# Antibody edits against 6-pyruvoyl tetrahydrobiopterin synthase

The target was 6-pyruvoyl tetrahydrobiopterin synthase: MTERIGYITRVQSFSACHRLHLTDEENKEVYGKCNNPYGHGHNYKVEVTVRGKIDPVTGMVMNLTDLKRCIEEVIMIPLDHKNLDKDVPYFADVVSTTENLAIYIWDNMAKALPASLLYEIRIHETDKNIVVYRGE

The starting antibody Fv, with its heavy chain (HC) and light chain (LC) each numbered sequentially: VH: QVQLVQSGAEVKKPGASVKVSCKASGYTFTDYNINWVRQAPRQGLEWMGMIILFNDIKRYAQKFKDRVTMTRDTSTSTVYMELSSLRSEDTAVYYCARTDSADRTAPLDYWGQGTLVTVSS VL: DIVMTQTPLSLSVTPGQPASISCRSSESLYFPQLGNALYWYLHKPGQPPQLLIYLASNRASGVPDRFSGSGSGTDFTLKISRVEAEDVGVYYCMQLLRLPFTFGGGTKVEIK

Computed backbone of the complex, before any changes:
Amino acid sequence: MTERIGYITRVQSFSACHRLHLTDEENKEVYGKCNNPYGHGHNYKVEVTVRGKIDPVTGMVMNLTDLKRCIEEVIMIPLDHKNLDKDVPYFADVVSTTENLAIYIWDNMAKALPASLLYEIRIHETDKNIVVYRGE
Amino acid sequence: QVQLVQSGAEVKKPGASVKVSCKASGYTFTDYNINWVRQAPRQGLEWMGMIILFNDIKRYAQKFKDRVTMTRDTSTSTVYMELSSLRSEDTAVYYCARTDSADRTAPLDYWGQGTLVTVSS
Amino acid sequence: DIVMTQTPLSLSVTPGQPASISCRSSESLYFPQLGNALYWYLHKPGQPPQLLIYLASNRASGVPDRFSGSGSGTDFTLKISRVEAEDVGVYYCMQLLRLPFTFGGGTKVEIK
């Protein structure tokens, strides 16, 4: 029996701000949905990719409604319109770089999804600054 | 047929490292993940982690994260598990076992024969 | 981590009599369209663990029909309708829904 492998990506945007430990503030303008006087706001675009066999009955790798729900619970509710350093306990002890944000999202998505489905987290901090994490 | 053959028994002193091999045959090596499961004397089975062979990604149980390293050699279809800073509590039989990397319902279907690692002073 | 609790810890069974083993998880093992990610293994002395039941209720290839699995969500049962001498060993339930994968504590089955 030939097994076919599919990749599904759901794209979700959210706004958050963070304070780098550096004393230089590069951008104090309020932009997007985050208005925090202690840091920099970003409109992040996150691509969550899952990989697996295409089920011969349903024709799906996974139900996209279930993926959407996982993204809402893991990414949107905890992170959207938040100060990463103040409002997200993980970042009390971890520097809130985009790389560490990708790791946070990976770890929590991997816990919410069936094991071995999560393939890649890709975060666009800006149109030009992209971080990719595959759980290494 | 599908086969996972592990390296032989080892005796180590506390503080040393051990590297156990698991050679796969009878199937496409990179289509499966390799899990490591151990059993200490008079204890249950304990999952240590896995390596996802198609992209070389490792997932470790938190208990072992700082001491375990899993690697692959695709040219020999072999996976290695190295456990460092050994303690007497690490005395156990260590098993490798495979899971289909893309089948979300897949069990640990084939297991190696096990490797006894004894840590004694 | 999902905690898996097995009862009883051991069973001593007269040959030909039934046996029943319970496994309870700290979280539901059900995921839509996947089913219940609960697996049963038998660990006989001198052998690696062998798969008996996958997805809570399906017998693995070559497993006798005297073995059956049932349950859903957080409560699962393995039944052996007539225990035979070859069934001696330690039975483990295992969840494969979320990392880290976790096993129950085991149930030792012996013949009286």
């Amino acid at each position: 029996m030939t097994e076919r492998i599919g990749y599904i990506t759901r794209v979700q945007s959210f706004s958050a701000c963070h304070r780098l430990h550096l004393t230089d503030e590069e951008n104090k303008e309020v932009y997007g949905k985050c208005n925090n006087p202690y840091g920099h706001g970003h409109n992040y675009k996150v691509e969550v990719t899952v990989r697996g066999k295409i089920d011969p009955v349903t024709g799906m790798v996974m139900n996209l409604t279930d993926l959407k729900r996982c993204i809402e619970e893991v990414i949107m509710i905890p992170l959207d319109h938040k100060n990463l350093d103040k409002d997200v306990p993980y970042f009390a002890d971890v520097v809130s770089t985009t790389e560490n944000l990708a790791i946070y999202i990976w770890d929590n998505m991997a816990k919410a999804l069936p094991a071995s489905l999560l393939y890649e987290i890709r975060i666009h901090e800006t149109d030009k600054n992209i971080v990719v994490y595959r759980g290494e | 047929q599908v086969q996972l053959v592990q390296s032989g028994a080892e005796v180590k002193k506390p503080g040393a490292s051990v590297k156990v091999s698991c050679k796969a045959s009878g199937y496409t090596f990179t289509d499966y993940n390799i899990n490591w499961v151990r059993q200490a004397p008079r204890q249950g089975l304990e999952w240590m982690g896995m390596i996802i062979l198609f992209n070389d990604i490792k997932r470790y149980a938190q208990k072992f994260k700082d001491r375990v390293t899993m690697t692959r050699d695709t040219s020999t279809s072999t996976v290695y598990m190295e456990l460092s800073s050994l303690r007497s509590e690490d005395t156990a039989v260590y098993y490798c076992a495979r899971t289909d990397s893309a089948d979300r319902t897949a069990p640990l279907d084939y297991w190696g024969q096990g490797t006894l690692v004894t840590v004694s002073s | 981590d999902i905690v898996m609790t097995q009862t009883p810890l051991s069973l001593s069974v007269t040959p030909g009599q039934p046996a029943s083993i319970s496994c309870r998880s700290s979280e539901s093992l059900y995921f839509p369209q996947l089913g219940n990610a609960l697996y049963w293994y038998l660990h006989k002395p001198g052998q690696p663990p062998q798969l008996l039941i996958y997805l809570a209720s399906n017998r693995a290839s070559g497993v006798p029909d005297r073995f059956s699995g049932s349950g859903s969500g957080t409560d699962f049962t393995l039944k052996i309708s007539r225990v035979e001498a070859e069934d001696v060993g330690v039975y483990y339930c295992m969840q494969l829904l979320r990392l880290p994968f976790t096993f129950g504590g085991g149930t030792k089955v012996e013949i009286k």

All structures and binding outcomes here were computed rather than measured.

## The heavy and light chain loops

The first trial paired HC A102K with LC Q33W. HC Ala102, in CDR-H3, sat against target Gly52 and shared a backbone hydrogen bond with target Lys53, while LC Gln33, in CDR-L1, grazed target Met60 and Asn63. The double mutant was predicted to bind less avidly than the start. It could not be placed reliably on the target. Either larger side chain may have been hard to accommodate, but their effects could not be separated.

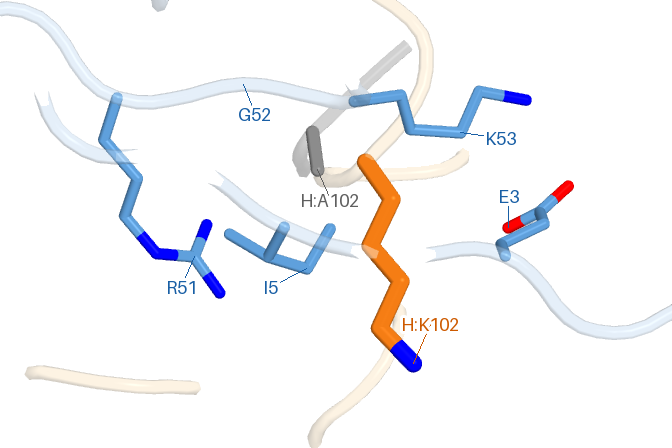
HC A102K laid onto the earlier pose, with the old side chain gray, the new one orange, and target Glu3, Ile5, Arg51, Gly52 and Lys53 blue. Each close-up shows one of several predicted models, with close polar atoms joined by dashes; a bond that most other predictions lack is treated as absent in the text.

The second trial combined HC N55K and LC F101L. HC Asn55, in CDR-H2, brushed target Tyr119 and Glu136, and LC Phe101, in CDR-L3, rested on target Ala115. In the model, the pair rendered the binder less sticky than the start. Its pose was uncertain, so the lost aromatic ring and the added positive charge both remained possible causes.

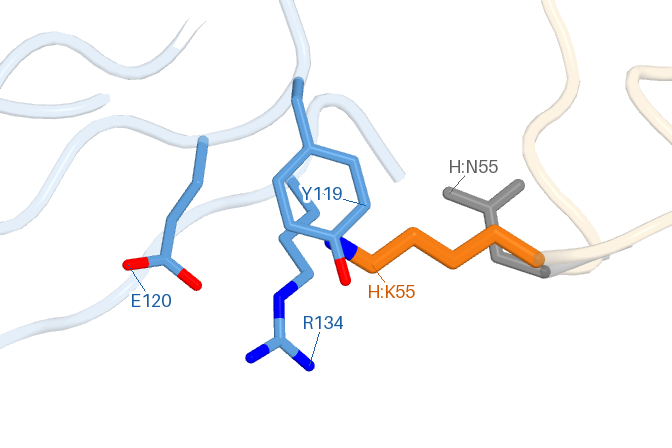
HC N55K laid onto the earlier pose, near target Tyr119, Glu120 and Arg134.

Consider next LC P32K, which replaced a CDR-L1 proline lying against target Asp66. It worsened predicted binding relative to the start, and no dependable pose emerged. A lysine beside an aspartate might have formed a salt bridge, but proline restricts the backbone, and its hold on the loop's shape may have mattered more.

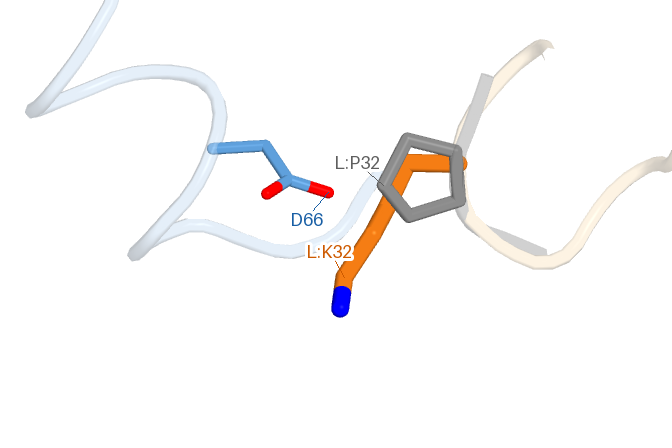
LC P32K laid onto the earlier pose, beside target Asp66.

The fourth trial joined that same LC P32K to HC I57S, which shortened a CDR-H2 side chain resting on target Arg134 and Glu136. The prediction against the start: affinity-reducing. The new contacts were unresolved, and since LC P32K had already done poorly alone, the result said little about the serine.

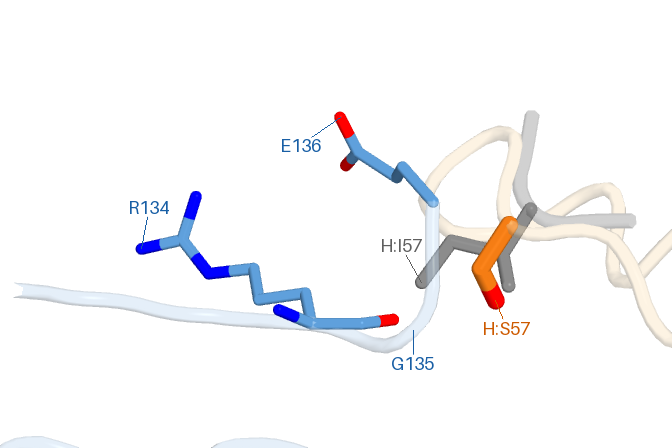
HC I57S with target Arg134, Gly135 and Glu136.

HC D100T replaced a CDR-H3 aspartate that sat near another negative charge, target Glu3. This mutant was expected to bind less avidly than the start, and it had no trustworthy pose. The contacts did not explain why removing an apparent repulsion should hurt. Perhaps the aspartate helped shape its own loop.

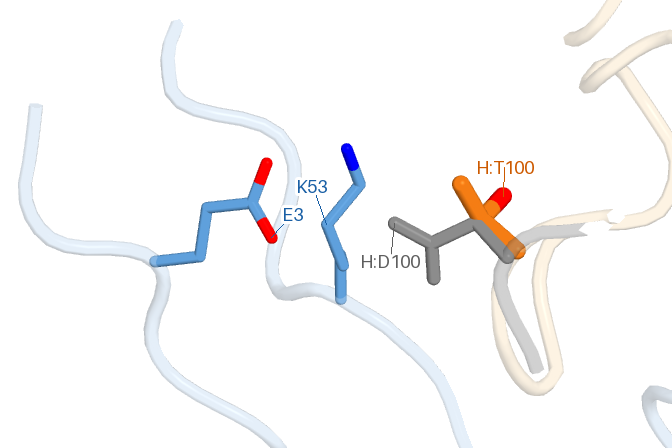
HC D100T laid onto the earlier pose, near target Glu3 and Lys53.

## The target loop around Pro114

LC L97W changed a CDR-L3 leucine that leaned on target Pro114 and hydrogen-bonded, backbone to backbone, with target Ala115. The edit left the modelled binder less sticky than the start, which remained the best design so far. The variant's placement was unclear, but the broad tryptophan ring may have been too bulky where the two backbones came so close.

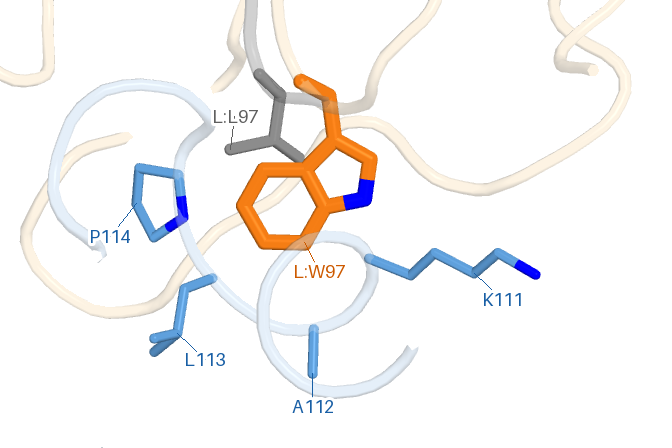
LC L97W with target Lys111, Ala112, Leu113 and Pro114.

Now take HC R104V, in CDR-H3, where the arginine donated a hydrogen bond to the backbone of target Val61 and lay against target Leu117. This edit greatly improved predicted binding over the start and was carried forward. Valine gave up the hydrogen bond, kept the contact with target Leu117 and added one with Pro114. A compact, nonpolar side chain probably suited this greasy patch better than a long, charged one, which is costly to immobilize and to pull out of water.

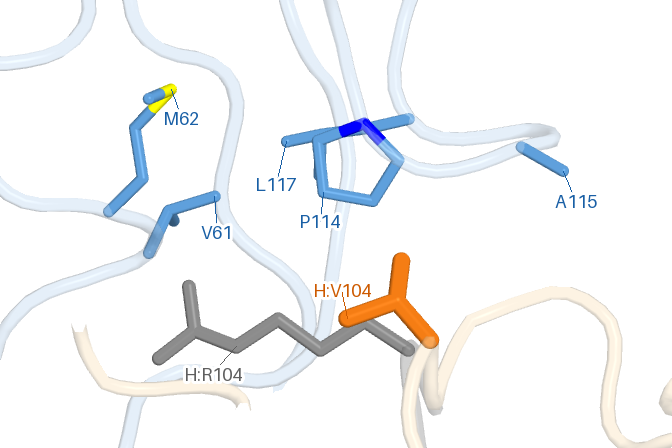
HC R104V with target Val61, Met62, Pro114, Ala115 and Leu117.

On that background, LC A37F enlarged a CDR-L1 alanine that had no lasting contact with the target. The computed verdict was affinity-enhancing, and the edit joined HC R104V in the best design so far. The new ring reached target Pro114, while LC Leu34 drew back from that residue and HC Arg59 gained a hydrogen bond to the backbone of target Gly135. Aromatic rings stack well against proline, which likely contributed to the gain.

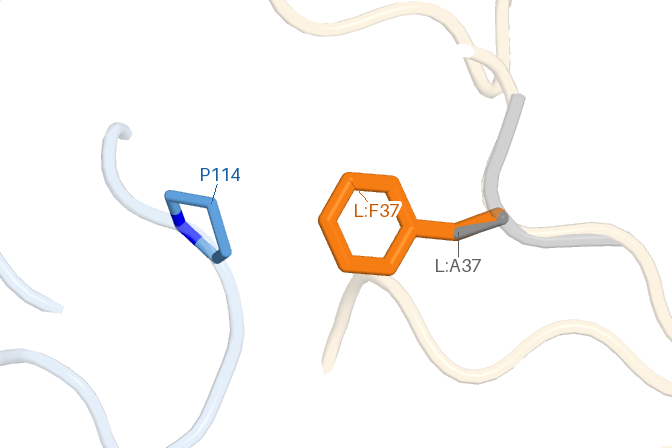
LC A37F beside target Pro114.

## CDR-H2 and CDR-L1

The ninth trial brought together HC F54G and LC P32I. HC Phe54, in CDR-H2, pressed against Arg51 and Tyr119 on the target's strands, while LC Pro32 by now only skimmed target Asp66 and Arg69. The mutant was predicted to bind far less avidly than the best design so far.

HC Gly54 made no stable contact, and LC Ile32 just reached target Asp66. HC Asp103 stopped packing against target Lys53, although HC Arg59 picked up target Trp106 and HC Val104 picked up target Ser116. Losing the aromatic ring was a plausible cause, but losing the proline could also have contributed.

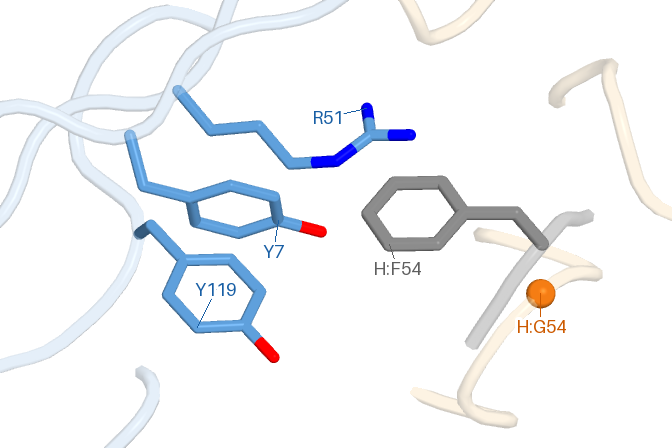
HC F54G with target Tyr7, Arg51 and Tyr119.

LC Q33S shortened a glutamine that was in glancing contact with target Asn63 and Asp66. By prediction, it made the binder neither noticeably more nor less sticky than the best design so far, and it was not kept. Serine brushed the same two residues, which suggested that the longer side chain added little in this design.

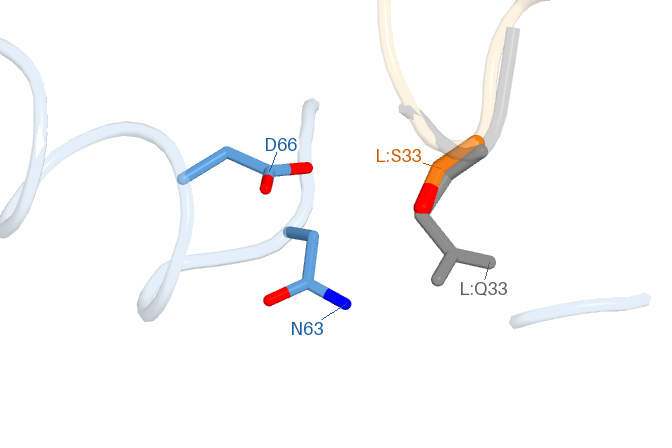
LC Q33S with target Asn63 and Asp66.

## The light chain against the target's helices and loops

Consider LC F31Q together with LC R98T. LC Phe31, in CDR-L1, nestled against target Cys70, Leu113 and Pro114. LC Arg98, in CDR-L3, lay along target Lys111 and Ala112 and hydrogen-bonded to the target backbone at Lys111 and Leu113. The pair sharply worsened predicted binding compared with the best design so far.

No reliable pose was found. Glutamine may have been a poor match for the nonpolar patch, and threonine was probably too short to reach the backbone at the end of the target helix. Neither edit was tried alone, so the blame could not be divided.

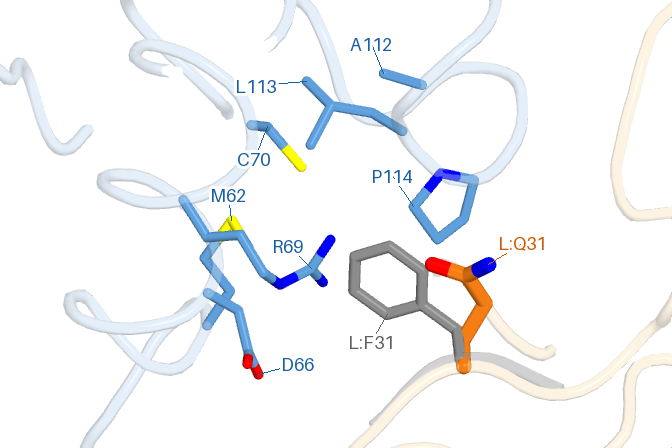
LC F31Q laid onto the earlier pose, among target residues including Cys70, Leu113 and Pro114.

LC F37I exchanged the ring that rested on target Pro114 for a branched aliphatic side chain. The prediction against the best design so far was affinity-reducing, so phenylalanine stayed. Isoleucine made no persistent contact, and LC Leu34 returned to target Pro114. With alanine and isoleucine both falling short, this position seemed to need the reach or flat face of a ring as well as a nonpolar surface.

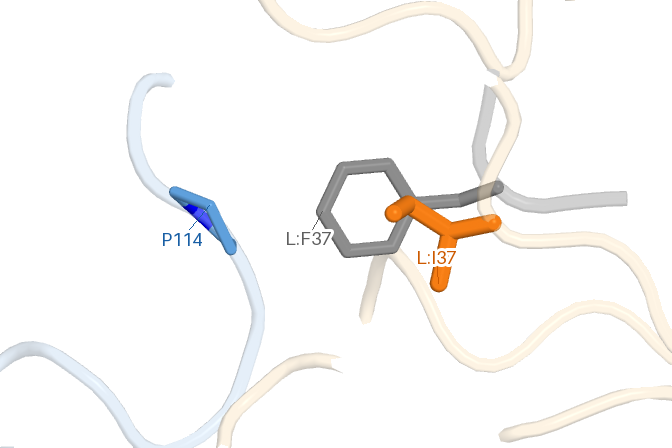
LC F37I beside target Pro114.

LC F31Y added a hydroxyl to the ring that met target Cys70, Leu113 and Pro114. The mutant was expected to bind about as well as the best design so far, and it was not adopted. Tyrosine kept the contact with target Pro114 and traded the other two for packing and a hydrogen bond with target Asp66. The polar gain may have roughly offset the nonpolar loss.

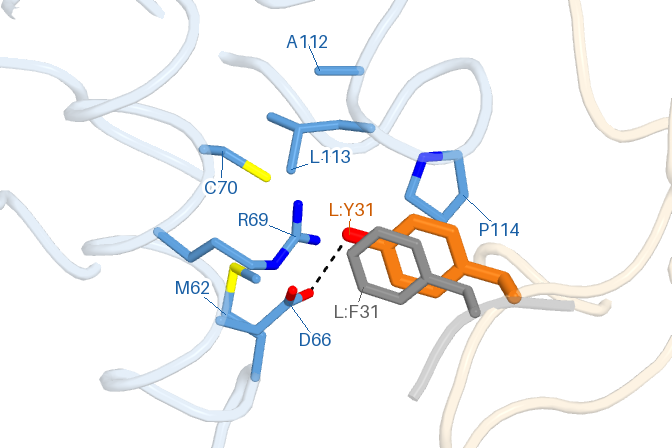
LC F31Y among target residues including Asp66, Cys70, Leu113 and Pro114.

LC L34F and LC L97I were tried together. LC Leu34, in CDR-L1, only grazed target Pro114, whereas LC Leu97 sat against it and held the backbone hydrogen bond to target Ala115. In the model, the pair rendered the binder stickier than the best design so far, and both edits were kept.

LC Phe34 spread across target Met62, Pro114 and Leu117. LC Ile97 retained the backbone bond but no longer packed against target Pro114. Nearby, LC Gln33 settled onto target Met62 and hydrogen-bonded to the backbone of target Asn63. Fuller coverage of the nonpolar patch was a likely reason for the gain, though neither edit could be credited alone.

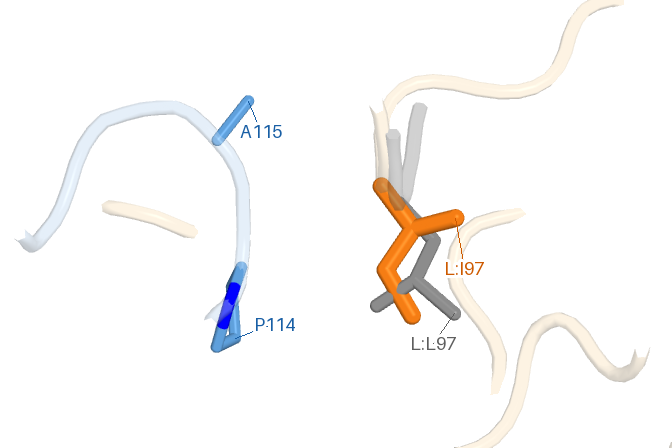
LC L97I with target Pro114 and Ala115.

## The whole interface

The best design overall carried HC R104V with LC L34F, A37F and L97I, and it was predicted to bind far better than the start, with a confidently modelled interface.

Its sequence was: VH: QVQLVQSGAEVKKPGASVKVSCKASGYTFTDYNINWVRQAPRQGLEWMGMIILFNDIKRYAQKFKDRVTMTRDTSTSTVYMELSSLRSEDTAVYYCARTDSADVTAPLDYWGQGTLVTVSS VL: DIVMTQTPLSLSVTPGQPASISCRSSESLYFPQFGNFLYWYLHKPGQPPQLLIYLASNRASGVPDRFSGSGSGTDFTLKISRVEAEDVGVYYCMQLIRLPFTFGGGTKVEIK

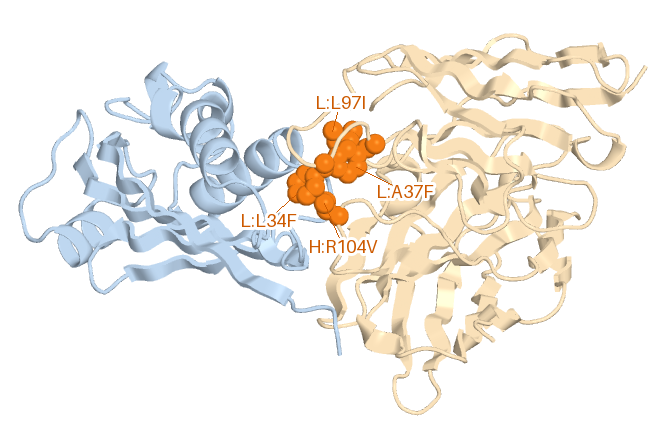
The final complex, with the target pale blue, the binder pale orange and the side chains that differ from the start as orange spheres.

Above all, the predictions favored nonpolar coverage of target Pro114 and its neighbors Met62 and Leu117. That meant a compact valine at HC 104, phenylalanine at LC 37 and, as part of a pair of edits, phenylalanine at LC 34. At LC 31, phenylalanine and tyrosine served about equally. Leucine and isoleucine at LC 97 both preserved the backbone bond to target Ala115.

Around this center, the favored design kept LC Arg98 and HC Arg59 hydrogen-bonded to the target backbone, and the ring of HC Phe54 on target Arg51 and Tyr119. It held target Lys53 through the backbone of the small HC Ala102 and a salt bridge from HC Asp103. These roles rested on modelled contacts and, at most, paired edits.

The predictions argued against arginine at HC 104, tryptophan at LC 97, lysine in place of LC Pro32 and threonine in place of HC Asp100, even where the charges made a swap look attractive. They also favored keeping the aromatic rings at the interface, since every variant that removed one, alone or alongside another edit, was predicted to bind more weakly.